Side-chain swaps in a nanobody against a Synechococcus metallopeptidase domain

The target is the M10 family metallopeptidase C-terminal domain-containing protein from Synechococcus sp.

Target sequence: METVLSGGTGNDNFYLGSSGNRALGGDGNDVFNVGGEAGTNYLNGGAGVDQFWLVSGSKDLPAAKQFVMDFTPGEDKVGLRGYSFADLSFTQAGSDTLLTIASTAVGHFSNTSASALNNANNFAF

Starting nanobody, numbered sequentially along the chain: QVQLVESGGALVQPGGSLRLSCAASGFSSHKYSARWYRQAPGKEREWVAGMNSRGDYISYEDSVKGRFTISRDDARNTVYLQMNSLKPEDTAVYYCNVKSRFMYWGQGTQVTVSS

Backbone model:
Amino acid sequence: METVLSGGTGNDNFYLGSSGNRALGGDGNDVFNVGGEAGTNYLNGGAGVDQFWLVSGSKDLPAAKQFVMDFTPGEDKVGLRGYSFADLSFTQAGSDTLLTIASTAVGHFSNTSASALNNANNFAF
Amino acid sequence: QVQLVESGGALVQPGGSLRLSCAASGFSSHKYSARWYRQAPGKEREWVAGMNSRGDYISYEDSVKGRFTISRDDARNTVYLQMNSLKPEDTAVYYCNVKSRFMYWGQGTQVTVSS
Repeated sequence: METVLSGGTGNDNFYLGSSGNRALGGDGNDVFNVGGEAGTNYLNGGAGVDQFWLVSGSKDLPAAKQFVMDFTPGEDKVGLRGYSFADLSFTQAGSDTLLTIASTAVGHFSNTSASALNNANNFAF
Repeated sequence: QVQLVESGGALVQPGGSLRLSCAASGFSSHKYSARWYRQAPGKEREWVAGMNSRGDYISYEDSVKGRFTISRDDARNTVYLQMNSLKPEDTAVYYCNVKSRFMYWGQGTQVTVSS
């Protein structure tokens, strides 16, 4: 069974070290920190300017790609500690985009165009 | 609660123009990002254009760049897609999508470009 984590209103911090979680930021500017051993999680930023740290403080790639369900290009940020924009590859898969680093799938961005995501403005390092 | 109603789809000749509208209701504020998608018969849905909530980050699919323009009217709470120089390959059902706390989708409006 999946675990559902909800921040509601206000700025929330999520720490995701396991798999099968659904994290819902809600309103506010929320931060999602994915651990280096994390399996698959499903992340909804909600309203506001949200940060999806798919590679966080340990700088390890997650054990499985993370699903970012509602990324807003030019508003939300993808965090990739220890990497640079030049390390990233983007693959359009239907209406979705797959983000890879060194052939490792890190993120799946639902209903997000690769051309819209493929801009350094959408990332923090 | 939040409702999206698309309109403006029609049959037009190649080279023609259409303006699609997506009227959003049920929002407590106008802070939402907006997107247009399209799906042609037998094809996967594709992203066409998107705009962040501030309106200062706008992106277009390559085949529509220079021909289509996404815009919004905050007073009317409406998102538009101006489509110029229409081609037969633009024939599709066009869907509006907006995001605030949740993502919301309209029912779609048919655009047909045929001589």

Every structure and effect on binding described here comes from computation, not measurement.

Round 1. Could you let me know whether p.Ser53Thr/p.Arg54Lys/p.Ser59Thr, all in CDR2, is likely to hurt binding? Result: No, it should help, and this variant becomes the template, the design on which later swaps are made. Thr53 keeps the hydrogen bonds to target Glu75, and Thr59 still rests against target Ala116. Lys54 gives up arginine's bond to the target Gly74 backbone, while binder Trp47 gains contact with target Pro73 and Thr112. Threonine's extra methyl may tighten the fit, but no single swap can be credited.

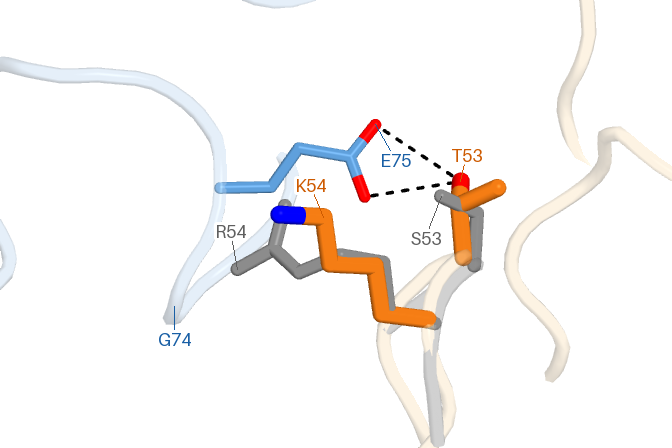
Binder p.Ser53Thr/p.Arg54Lys near target Gly74 and Glu75, with old side chains gray, new ones orange and target residues blue. Each close-up shows one of several predicted models, with close polar atoms joined by dashes; the text follows the consensus of the predictions, so the two can differ.

Round 2. Is p.Ser33Ala/p.Thr59Val/p.Lys99Gln better than the template, worse, or the same? Result: Far worse, by prediction. In CDR3, Lys99 forms a salt bridge with target Asp76 and hydrogen bonds to target Gly46, Asp70 and Thr72. Neutral glutamine reaches only Asp70. Ala33 and Val59 keep their predecessors' contacts, so losing a positive charge among these oxygens is the likeliest cause.

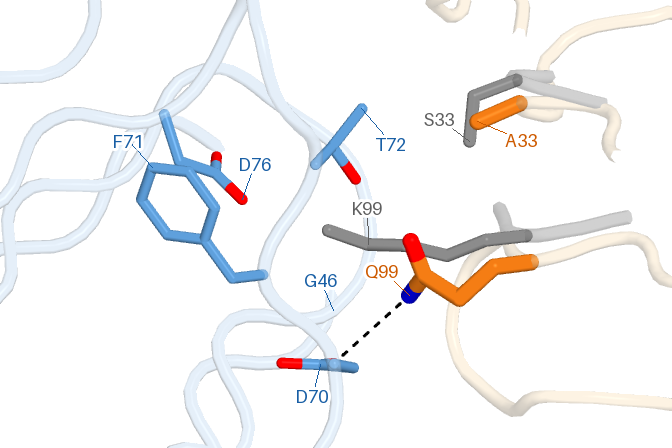
Binder p.Ser33Ala/p.Lys99Gln with target Gly46, Asp70, Phe71, Thr72 and Asp76.

Round 3. What impact does p.Ser33Ala alone have? Result: Predicted binding strength is about unchanged, and the template stays. Either side chain at this CDR1 position only grazes target Thr72, so the hydroxyl seems dispensable. This points to the other two swaps for round 2's loss.

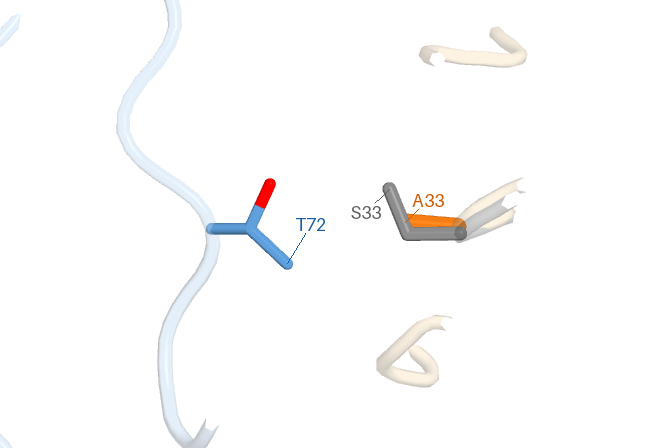
Binder p.Ser33Ala beside target Thr72.

Round 4. Is binding impaired by p.Thr53Pro/p.Tyr57Leu/p.Thr59Lys? Result: Yes, severely in the model, which finds no reliable docking arrangement. Proline has neither a hydroxyl nor a backbone NH to offer target Glu75. In CDR2, Tyr57 lies against target Pro73, Gly74 and Asn119 and bonds to the Ala116 backbone, which leucine's side chain cannot do. Lys59 also brings a long, charged chain toward target Ala116. Any of these could contribute.

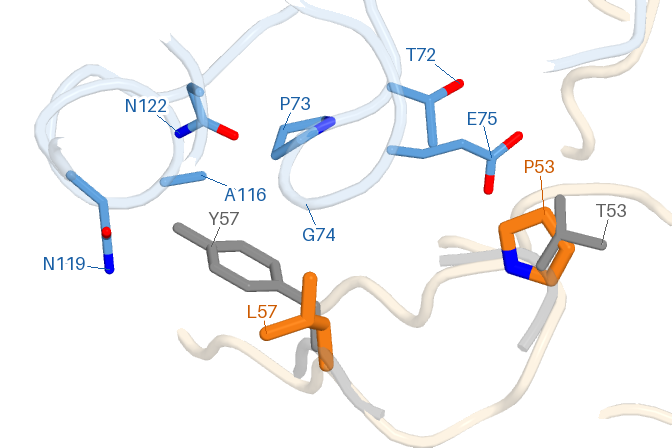
Binder p.Thr53Pro/p.Tyr57Leu, overlaid on the earlier pose, with target Pro73, Gly74, Glu75 and Ala116.

Round 5. Would you be able to tell me whether p.Ser33Thr/p.Tyr57Arg damages the interface? Result: Yes, binding likely suffers greatly, and the nanobody cannot be placed with confidence. Flexible, charged arginine may be a poor substitute for a flat ring against target Pro73 and Gly74, though the added bulk of Thr33 could also matter.

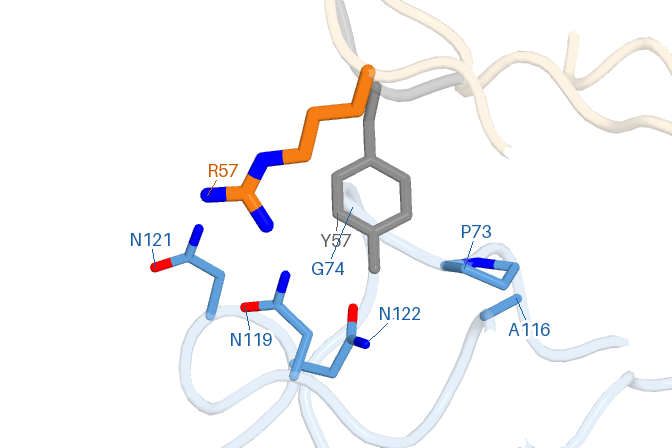
Binder p.Tyr57Arg, overlaid on the earlier pose, near target Pro73, Gly74, Ala116 and Asn119.

Round 6. May I ask whether p.His30Asn is bad news for binding? Result: It is predicted to be neither good nor bad, so the template stays. Neither residue at this CDR1 position makes lasting contact with the target.

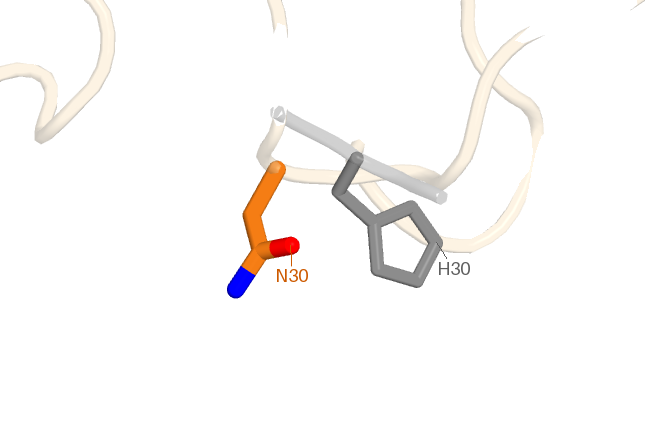
Binder p.His30Asn, with no target residue close enough to draw.

Round 7. Is p.Ile58Leu/p.Ser100Leu likely to hurt the interaction? Result: No, it should help, and this becomes the template. Position 58 in CDR2 has no stable target contact before or after, and position 100 in CDR3 keeps its backbone bond to target Ala47. Elsewhere, the binder's Arg45 backbone gains a bond to target Ser95, and Tyr57 trades its bond to target Ala116 and its packing against Asn119 for a bond to Asn119. The leucines' own contacts do not explain the gain.

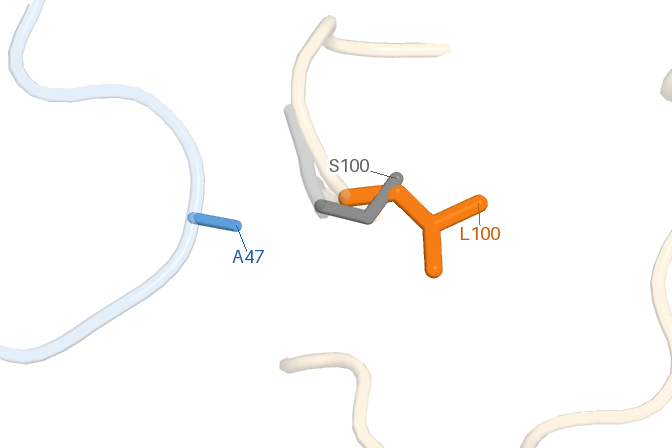
Binder p.Ser100Leu beside target Ala47.

Round 8. Can you tell me how p.Asn52Met/p.Met103Phe compares with the template? Result: It is predicted to be far worse, with no dependable binding geometry. Asn52 in CDR2 donates a hydrogen bond to the target Gly74 backbone, which methionine cannot replace. Met103 in CDR3 rests against target Asp70, where a rigid ring may fit badly. The two effects cannot be separated.

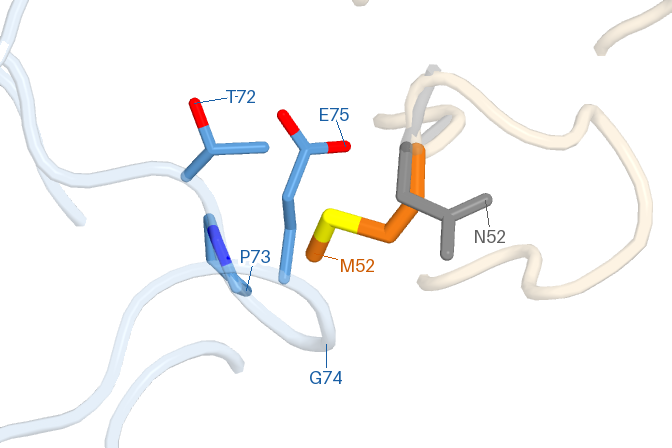
Binder p.Asn52Met, overlaid on the earlier pose, with target Thr72, Pro73, Gly74 and Glu75.

Round 9. Identify the impact of p.Thr53Ala/p.Lys54Arg/p.Leu100Asp. Result: Computed binding strength falls sharply. Ala53 keeps the backbone bond to target Glu75 but loses the side-chain bond, while Arg54, like lysine, only brushes that residue. Asp100 retains the backbone bond to target Ala47 but brings negative charge to an acidic surface. The lost hydroxyl and charge repulsion are both plausible causes.

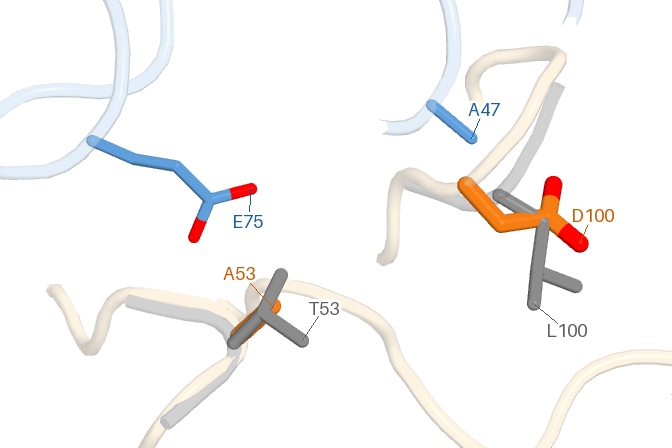
Binder p.Thr53Ala/p.Leu100Asp with target Ala47 and Glu75.

Round 10. Does p.Tyr57His impair binding? Result: Yes, the predicted loss is large. Histidine still touches target Gly74 but loses tyrosine's contact with Pro73 and its hydrogen bond to Asn119. A new bond from binder Arg35 to target Thr72 does not compensate. The smaller ring apparently cannot span this patch.

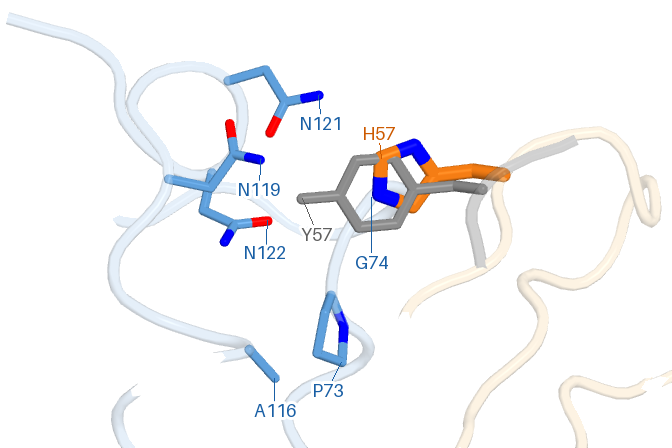
Binder p.Tyr57His near target Pro73, Gly74, Ala116 and Asn119.

Round 11. Could you tell me whether p.Tyr57Thr damages the interface? Result: Yes, binding likely suffers badly. Threonine also keeps only the contact with target Gly74. Binder Thr59 no longer packs against target Ala116, nor Lys99 against target Gly46. A hydroxyl on a short side chain seems insufficient without tyrosine's reach and flat surface.

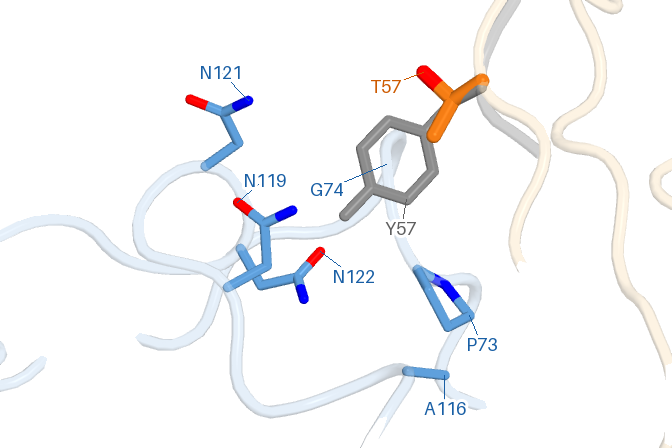
Binder p.Tyr57Thr near target Pro73, Gly74, Ala116 and Asn119.

Round 12. If you don't mind my asking, is p.Ser33Glu/p.Arg35Glu/p.Tyr57Arg bad news? Result: Yes, very bad news in the model, which settles on no credible complex. The swaps remove the Tyr57 ring and the bond from CDR1's Arg35 to the target Phe71 backbone. They also put two negative charges near a target loop containing Asp70, Glu75 and Asp76. The blame cannot be apportioned.

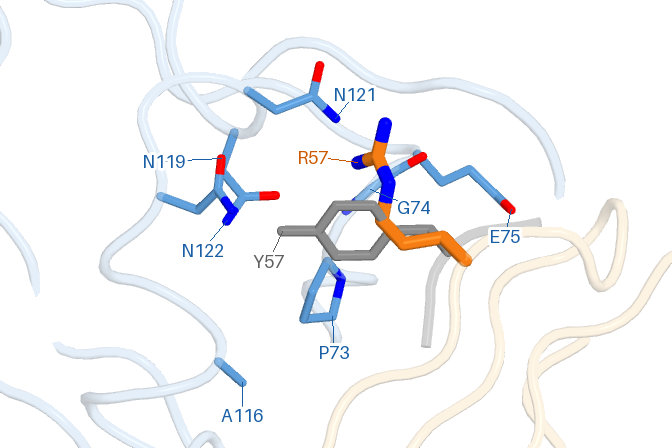
Binder p.Tyr57Arg, overlaid on the earlier pose, near target Pro73, Gly74, Glu75 and Asn119.

Round 13. Is p.Arg35Thr likely to hurt the interaction? Result: Yes, it likely weakens it. Threonine loses the bond to the target Phe71 backbone and makes no lasting contact, presumably because it is too short. Binder Arg45 exchanges its bond to target Ser95 for one to Asn111, and Lys99 stops packing against target Gly46.

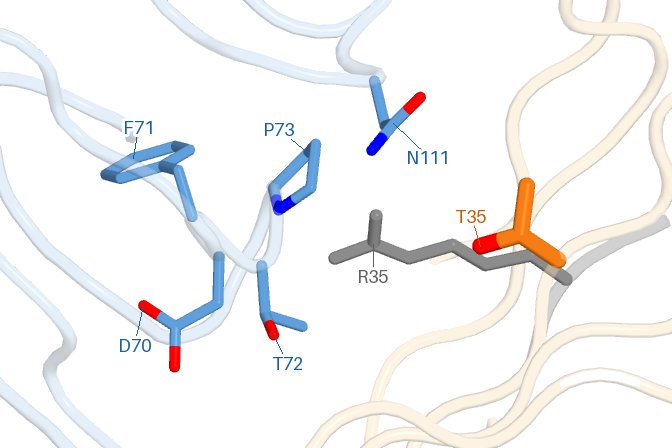
Binder p.Arg35Thr with target Asp70, Phe71, Thr72, Pro73 and Asn111.

Round 14. Is p.Tyr57Leu/p.Met103Arg better, worse, or the same? Result: Far worse by prediction, and the binding geometry is uncertain. Arg103 might seem a natural partner for target Asp70, which methionine contacts, but any benefit is hidden. Given rounds 10 and 11, losing Tyr57 could be enough to explain the drop.

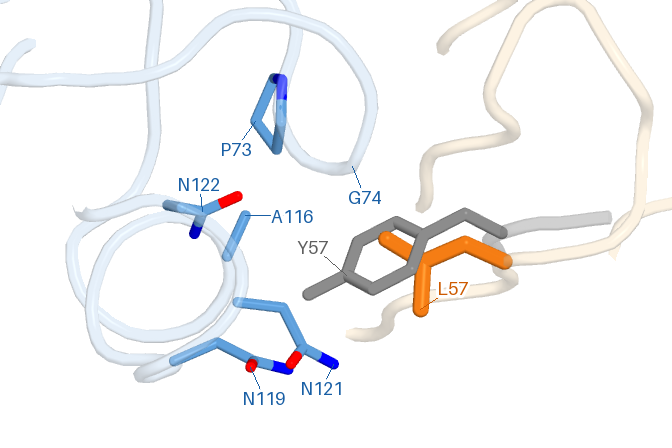
Binder p.Tyr57Leu near target Pro73, Gly74, Ala116 and Asn119.

Round 15. What is the impact of p.Ser33Ala on the present template? Result: Predicted binding strength increases, and this becomes the template. Alanine, like serine, only skims target Thr72, so the contacts offer no explanation. The same swap was neutral in round 3. The leucines added since may change its effect, or the difference may reflect variability in the prediction.

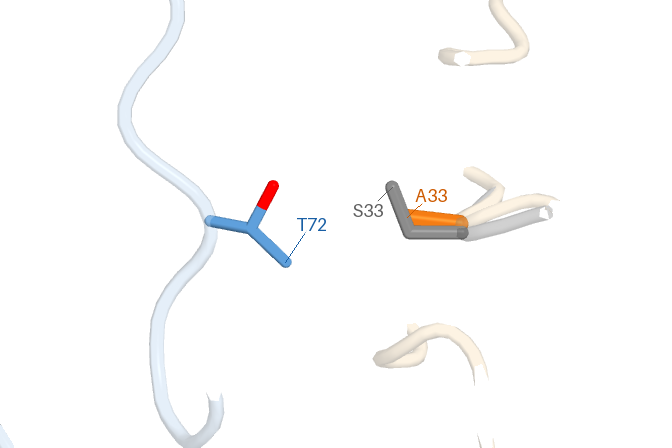
Binder p.Ser33Ala beside target Thr72.

Round 16. Is binding impaired by p.Thr59Ser? Result: Yes, it is computed to be weaker, and the template stays. Serine still touches Ala116 in a target helix. The binder gains bonds from Tyr57 to target Ala116 and from the Tyr60 backbone to target Ser115, but loses the one from Arg45 to target Ser95. Threonine's methyl may seat the nanobody better, which suggests that it contributed in round 1.

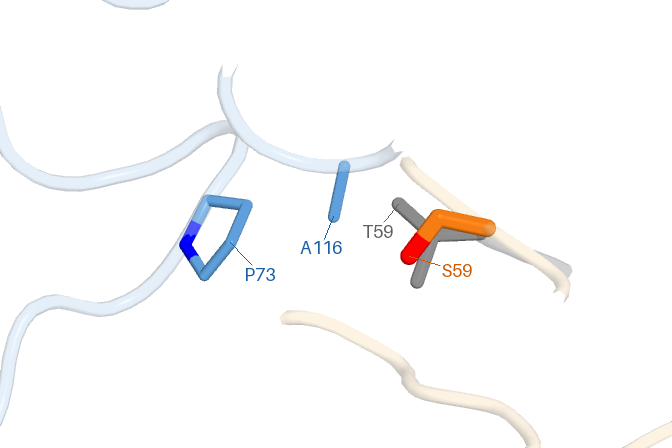
Binder p.Thr59Ser with target Pro73 and Ala116.

The best design comes from round 15 and carries p.Ser33Ala/p.Ser53Thr/p.Arg54Lys/p.Ile58Leu/p.Thr59's parent swap from serine, along with p.Ser100Leu. It is predicted to bind far better than the starting nanobody, through a confidently modelled interface.

Final sequence: QVQLVESGGALVQPGGSLRLSCAASGFSSHKYAARWYRQAPGKEREWVAGMNTKGDYLTYEDSVKGRFTISRDDARNTVYLQMNSLKPEDTAVYYCNVKLRFMYWGQGTQVTVSS

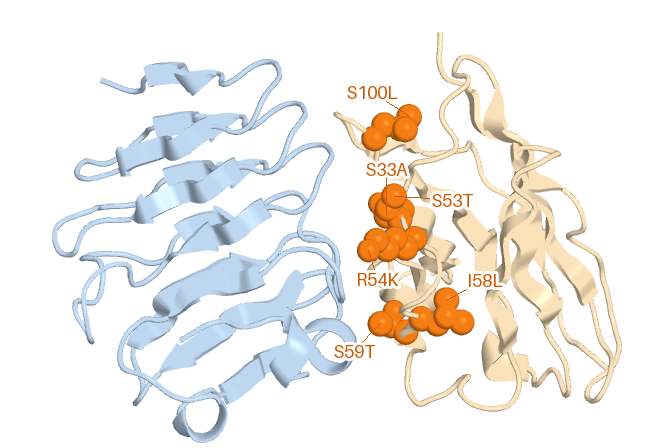
The final complex, with the target pale blue, the binder pale orange and side chains that differ from the start as orange spheres.

The predictions favor a binder that grips the target loop from Asp70 to Asp76. Single swaps support tyrosine at binder position 57, covering target Pro73 and Gly74 and bonding to Asn119. They also support long arginine at 35, reaching the target Phe71 backbone, and threonine over serine at 59, against target Ala116. Alanine suits position 33, though its advantage is not consistent.

Combined swaps suggest keeping positively charged Lys99 between target Asp70 and Asp76, the hydrogen-bonding Asn52 and Thr53 beside target Gly74 and Glu75, and flexible Met103 against target Asp70. Binder position 100 holds target Ala47 through its backbone and accommodates leucine. Left untested are the salt bridge from binder Arg101 to target Asp27 and the framework contacts of Tyr37 with target Asn111, Arg45 with Ser95, and Trp47 with Pro73, Thr112, Ser113 and Ala116.

The predictions argue most strongly against replacing Tyr57, and also against shortening Arg35. With less certainty, they discourage neutralizing Lys99, removing the hydrogen-bonding groups at 52 and 53, or adding acidic side chains opposite this already acidic surface.